The target is the group 4 capsule polysaccharide lipoprotein GfcB/YjbF from Rhodanobacteraceae.

Target sequence: MQAVRLAFHGETVHPTAESVAASPYYQLQANGPDGEAILVLGKVEDGRLGWYGQGDDIVFTRHGLLIKTVGFPENLEATLFSGADPFEQGLQHLAGPATYTRTMDFSPGFRGGIAMQATLTPGAMDDVDILGTIHHLRRYDEHLSGPAGSFTNRYWVDPADGFIWKSRQYAAPGFPLELIQLRPYTGNAS

Starting minibinder sequence: MTELQLRVAANRVVLDEFEQILEARGPTGNEVTFLRQAQDILGEIEEDAGRNPKSARESLGSWREPLKRMMEASGVDYDAHLARVARELRR

Predicted starting complex, target first:
Amino acid sequence: MQAVRLAFHGETVHPTAESVAASPYYQLQANGPDGEAILVLGKVEDGRLGWYGQGDDIVFTRHGLLIKTVGFPENLEATLFSGADPFEQGLQHLAGPATYTRTMDFSPGFRGGIAMQATLTPGAMDDVDILGTIHHLRRYDEHLSGPAGSFTNRYWVDPADGFIWKSRQYAAPGFPLELIQLRPYTGNAS
Amino acid sequence: MTELQLRVAANRVVLDEFEQILEARGPTGNEVTFLRQAQDILGEIEEDAGRNPKSARESLGSWREPLKRMMEASGVDYDAHLARVARELRR
């Protein structure tokens, strides 16, 4: 019998422009149902970014999309698109709603190859305050539905370059993560 | 030892030397947190250098950026330290 794990150990975080600037790391804030953390960039492979907490928690993203988690009570293990990946193309180029299938793998109890139908819909512009700076971002809703249930991911996207400054993305049905770029990584430093 | 493994090893020595410098000065809480995270991430890069060299190479490139920033903000020349250590390791 395994004890109930609390993502981010029930902690809270309060980053400021000053505290973020005092650290040399690229930083991503992750807010989950059971706590919050500041993650730092640790691994990079072909645009796949590994964001490390101080415990066993890791969040992996690619083009701002959550693609894998490690160390949570429930984890996304993999996701694949049926065709072109709109996150790779840049959401700012999406003219209207798009539909596609994502095949997703979840754990524990490894539930692999789950076909989820997705509708990605451009939405309104929002003013989003990050570290005291207002970002004027376009909201995109990605509604997923299938054998695993239904949930909606949300992305706040800079319309000029497609950068996803903030998102709410489910690591598993019922397990949302709010992800906020505090000090973004914009490329491979070599 | 491969060239990548030598670069990783050189960065290990540089990080260790910087840690010694900060310990002698009395590191701040932010510096302690930085050092802990830098050591942990470098350990994973070291493990990957033989088995997944592409990932290790890209990760080392991004990992060294914050180290260089922290060292230079502390008055320590990262590039000079790295060059000296790299020469010593090749001997």

All structures and changes in binding described here are computational predictions, not laboratory measurements.

Once D40R is introduced in helix 2, the binder is predicted to bind far more tightly. D40 has no steady partner, whereas R40 lies against target Y52 and hydrogen-bonds to the backbone of target G53 and G55, probably helped by its length and donor groups. Binder Q37 and I41 also gain contacts, with target G53 and Y52 respectively. This mutant becomes the parent sequence.

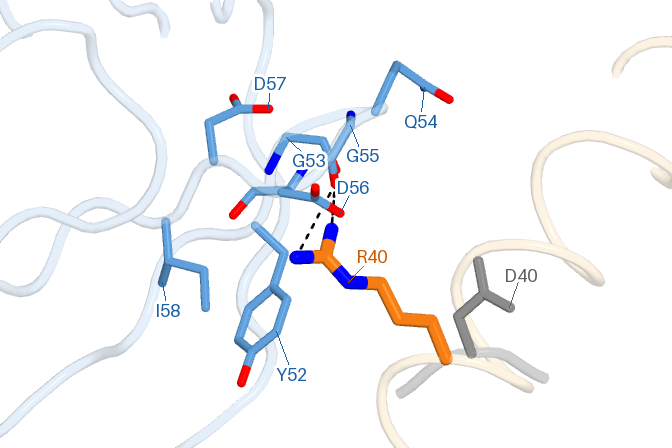
D40R near target Y52, G53 and G55, with the old side chain in gray, the new one in orange and target residues in blue. Only one of the repeated predictions is pictured each time, with dashes for its possible hydrogen bonds; the discussion ignores those that don't recur across predictions.

The predicted outcome of E58Y, in helix 3, is a greatly destabilized complex. E58 rests against target V44 and E45 and hydrogen-bonds to the backbone of target D46, despite their like charges. Y58 cannot be placed reliably, so the cause is uncertain.

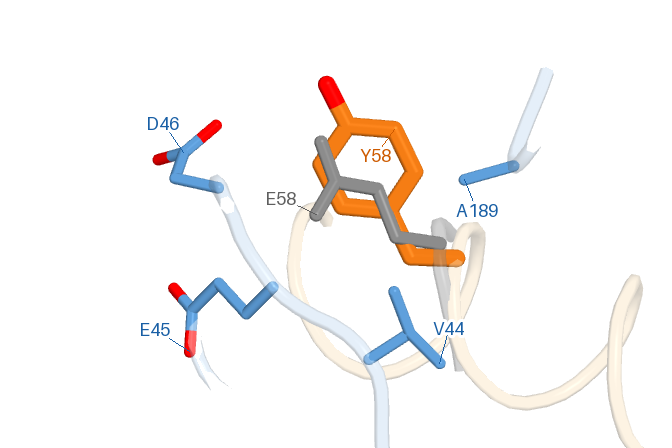
E58Y near target V44, E45 and D46.

According to the model, I41M with P66N likely diminishes binding sharply. In helix 2, M41 keeps target G42 and Y52 and adds Y25 and V40; in helix 3, N66 still meets target P24 and Y25. Binder E58, S59 and E65, however, lose contacts with target E45, K43 and Y26. This mutant cannot separate the two swaps.

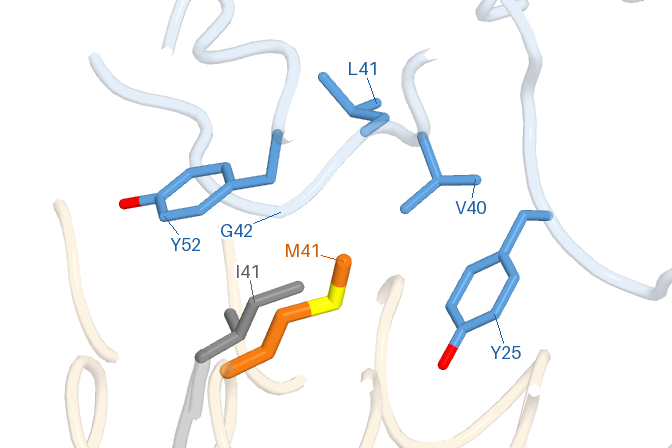
I41M near target Y25, V40, G42 and Y52.

With F34I in helix 2, the complex is expected to form less readily. I34 preserves the contacts with target P24 and Y25, but binder I41 and S59 lose their packing against target Y52 and K43. The smaller, branched side chain may seat the binder differently.

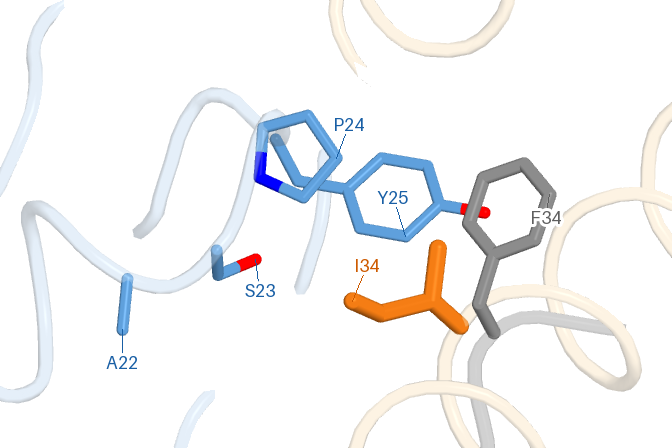
F34I near target P24 and Y25.

Q37I, in helix 2, appears to impair predicted binding. Both side chains touch target Y25 and V40, but isoleucine cannot make glutamine's hydrogen bond to the backbone of target G53 and gains no contact in return.

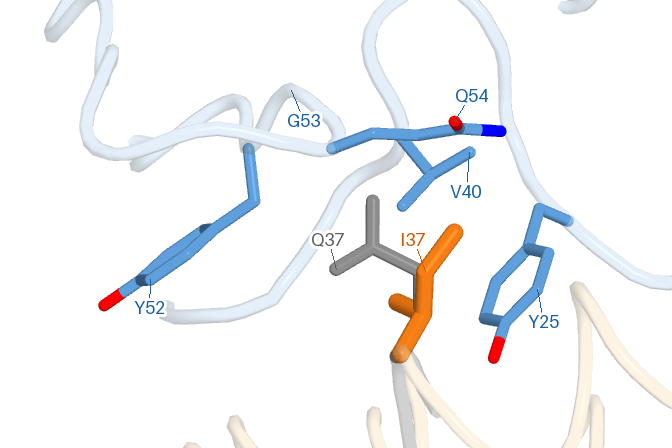
Q37I near target Y25, V40 and G53.

Once R40Q and E58Y are introduced together, modelled binding becomes far weaker. The swaps replace the arginine engaging target Y52, G53 and G55 and the glutamate engaging target V44 to D46. Neither new side chain has a reliable position, and E58Y, already costly alone, could account for the decline.

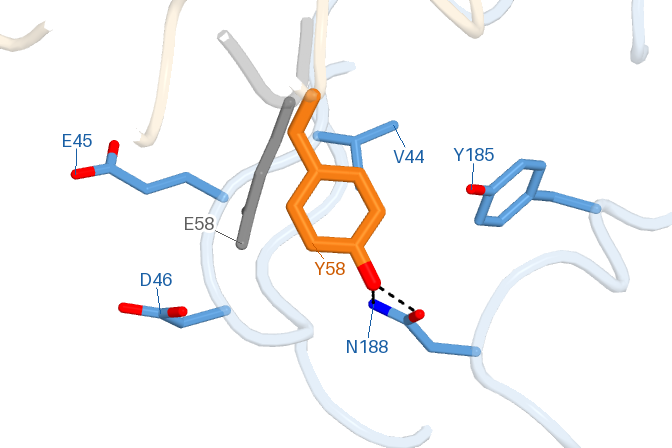
E58Y, in the double mutant, near target V44, E45 and D46.

The computed outcome of D16E is a complex of essentially unchanged stability. Neither acidic residue makes lasting contact with the target from this helix 1 position, and the parent sequence keeps D16.

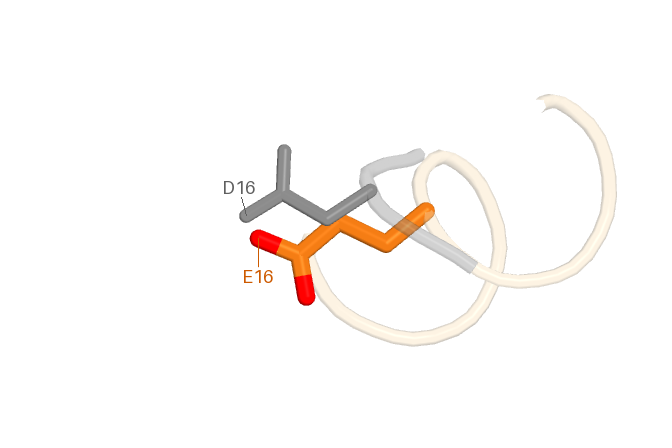
D16E, with no target residue close enough to be drawn.

From what the model says, Q37F likely enhances binding. F37 gives up the hydrogen bond to target G53 but keeps target Y25 and V40 and spreads across Y52, G53 and Q54. The broad ring seems to repay the lost bond with packing that isoleucine does not supply. The swap joins the parent sequence.

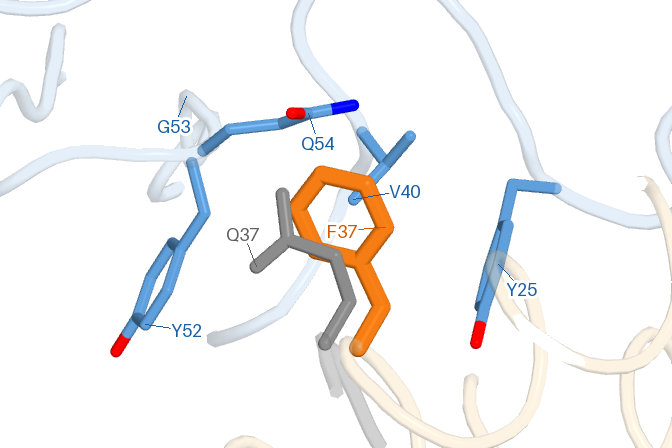
Q37F near target Y25, V40, Y52, G53 and Q54.

Upon the R57W swap in helix 3, the complex is predicted to form more readily. Neither residue steadily touches the target, so the effect is presumably indirect. Binder N52 and W63 gain hydrogen bonds to target E45 and the G42 backbone, respectively. Binder F37 trades target G53 and Q54 for G42, while binder F34 loses its backbone hydrogen bond to target Y25. W57 is carried forward.

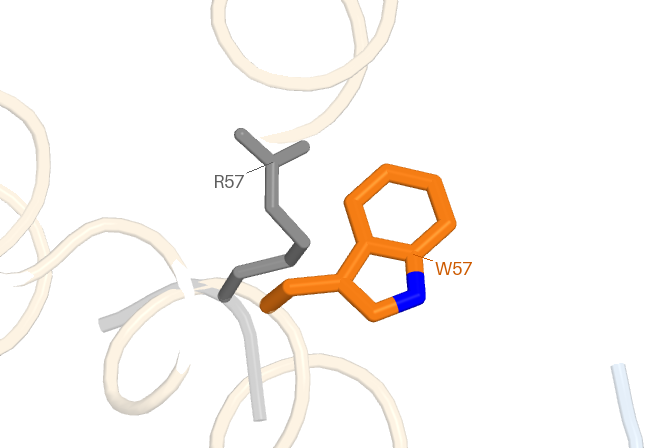
R57W, with no target residue near enough to be shown.

S62V, in helix 3, appears to impair modelled binding. S62 touches only target Y185, while V62 also reaches target L41 and V44. Binder E65 gains a hydrogen bond to target Y26, but binder F34 leaves target P24. These contacts do not clearly explain the decline.

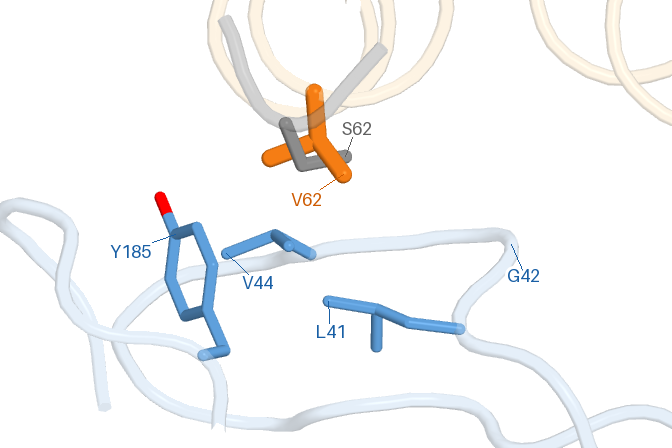
S62V near target L41, V44 and Y185.

Once F37L is introduced, the design becomes a far weaker binder in the prediction. Leucine retains target Y25 and V40 but misses G42 and Y52. The binder shifts, gaining hydrogen bonds to target Y25 and Q54 while its W63 and P66 lose target G42 and Y26. As with isoleucine, hydrophobicity without the ring seems insufficient.

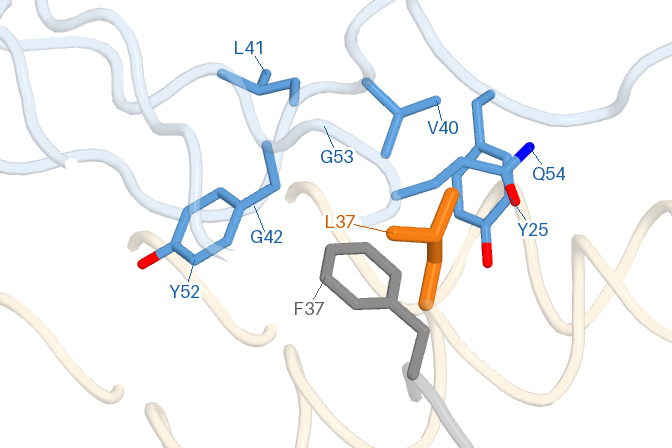
F37L near target Y25, V40, G42 and Y52.

The predicted outcome of R40I with S59D is a much less stable complex. I40 touches target Q54 instead of Y52. In helix 3, D59 forms a salt bridge with target K43 but lacks serine's hydrogen bond to the target V44 backbone. The binder moves, its F37 loses target G42 and Y52, and its E44 no longer pairs with target K43, perhaps through competition from D59. Neither swap is tested alone.

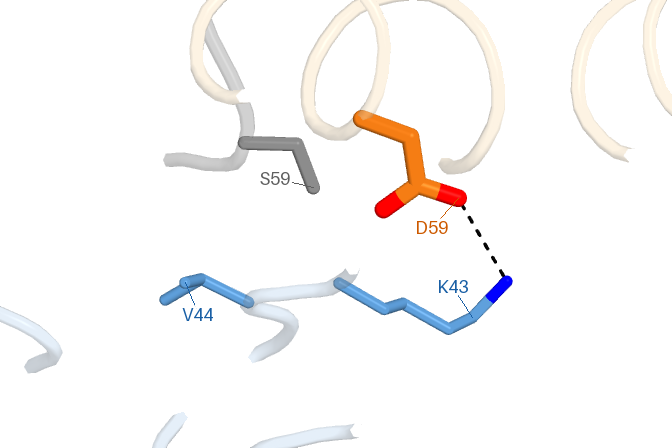
S59D near target K43 and V44.

By the model's account, N52D likely has little effect on binding. This loop residue between helices 2 and 3 loses its hydrogen bond to target E45, and binder K54 parts from target D46, suggesting that both contacts are dispensable. The parent sequence retains N52.

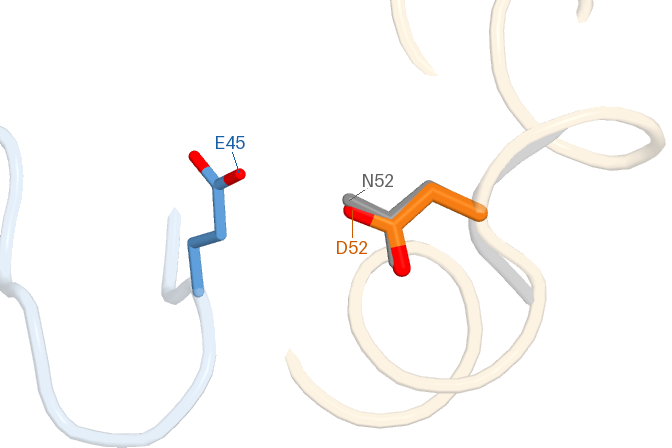
N52D near target E45.

With I41Q, the complex is expected to form far less readily. Q41 still lies against target G42 and Y52, where a polar amide may be costly to bury. Despite new hydrogen bonds to target Y25 and Y26, binder E44, K54 and W63 lose their links to target K43, D46 and G42.

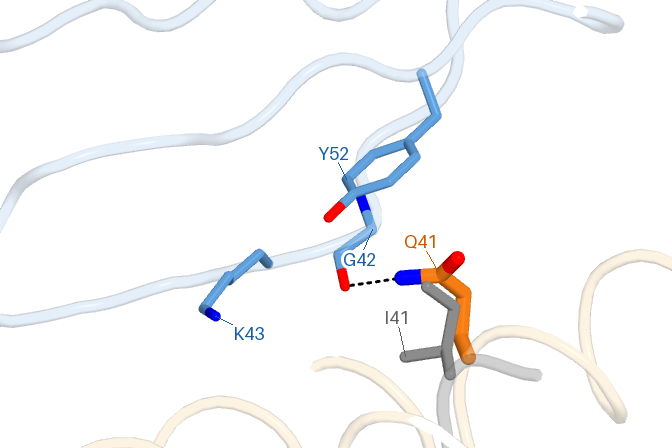
I41Q near target G42, K43 and Y52.

R69K, in helix 3, appears to leave predicted binding about the same. Lysine hydrogen-bonds to the backbone of target A21 and S23 instead of P24, while still touching P24 and staying near the like charge of target R183. The arrangements seem interchangeable, and R69 stays.

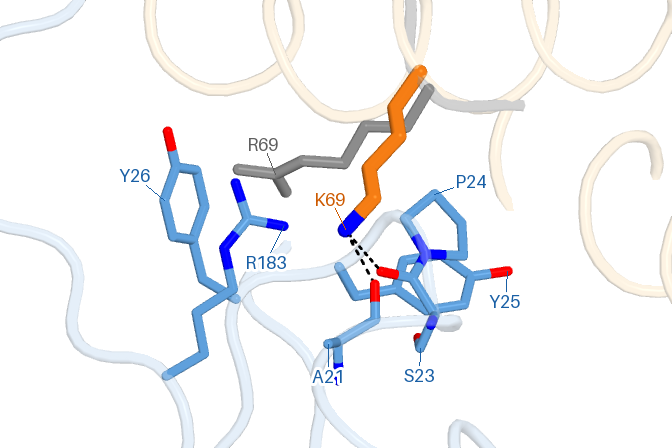
R69K near target A21, S23, P24 and R183.

Once I41M and D48M are introduced in helix 2, the binder is predicted to bind more tightly. M41 covers target G42 and Y52 as isoleucine does, while position 48 exchanges a salt bridge with target K43 for packing against target E45. Binder R51 now pairs with target E45, and binder N52 and S55 hydrogen-bond to target D46, which loses its contacts with binder K54 and E58. Less negative charge near this acidic patch may help, although neither swap is isolated. Both are kept, and the tolerance of M41 here casts suspicion on P66N in the earlier pair.

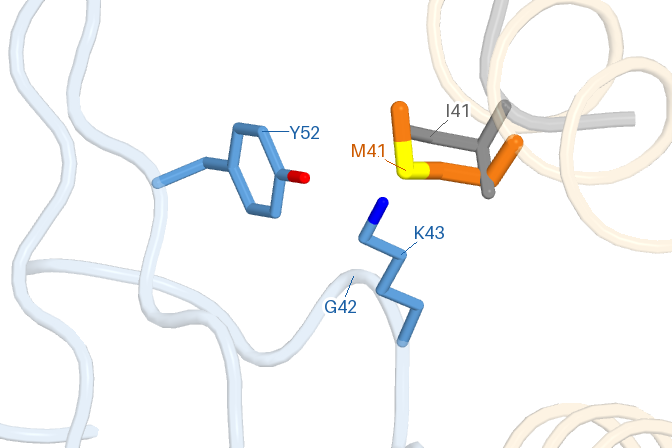
I41M, in the mutant also carrying D48M, near target G42, K43 and Y52.

The best design combines Q37F, D40R, I41M, D48M and R57W. Its interface is confidently modelled, and it is predicted to bind far better than the starting design.

Final sequence: MTELQLRVAANRVVLDEFEQILEARGPTGNEVTFLRFAQRMLGEIEEMAGRNPKSAWESLGSWREPLKRMMEASGVDYDAHLARVARELRR

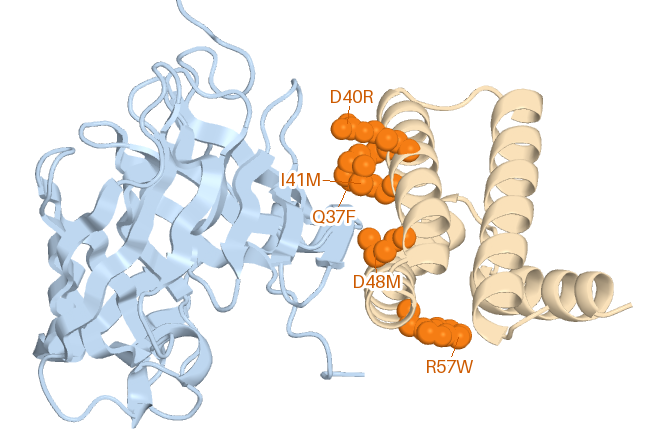
The final complex, with the target in pale blue, the binder in pale orange and side chains that differ from the start as orange spheres.

The predictions favor a binder whose helix 2 covers target P24, Y25, V40, G42 and Y52 with phenylalanines at 34 and 37 and a nonpolar residue at 41, either isoleucine or, alongside M48, methionine. Arginine is preferred to aspartate at 40 and tryptophan to arginine at 57, although neither holds a steady target contact in the final complex. Along target K43 to D46, the favored binder offers salt bridges from E44 and R51, packing from M48 and E58, and backbone-directed hydrogen bonds from S55 and S59. Binder W63 bonds to the target G42 backbone, and binder P66, R69 and M70 meet the target loop around P24 and Y26.

The predictions disfavor isoleucine at binder position 34, isoleucine or leucine at 37, glutamine at 41, tyrosine at 58 and valine at 62, as well as the pairs I41M with P66N and R40I with S59D. Added packing or a new salt bridge is not enough to improve predicted binding, and each has to be weighed against the contacts lost elsewhere.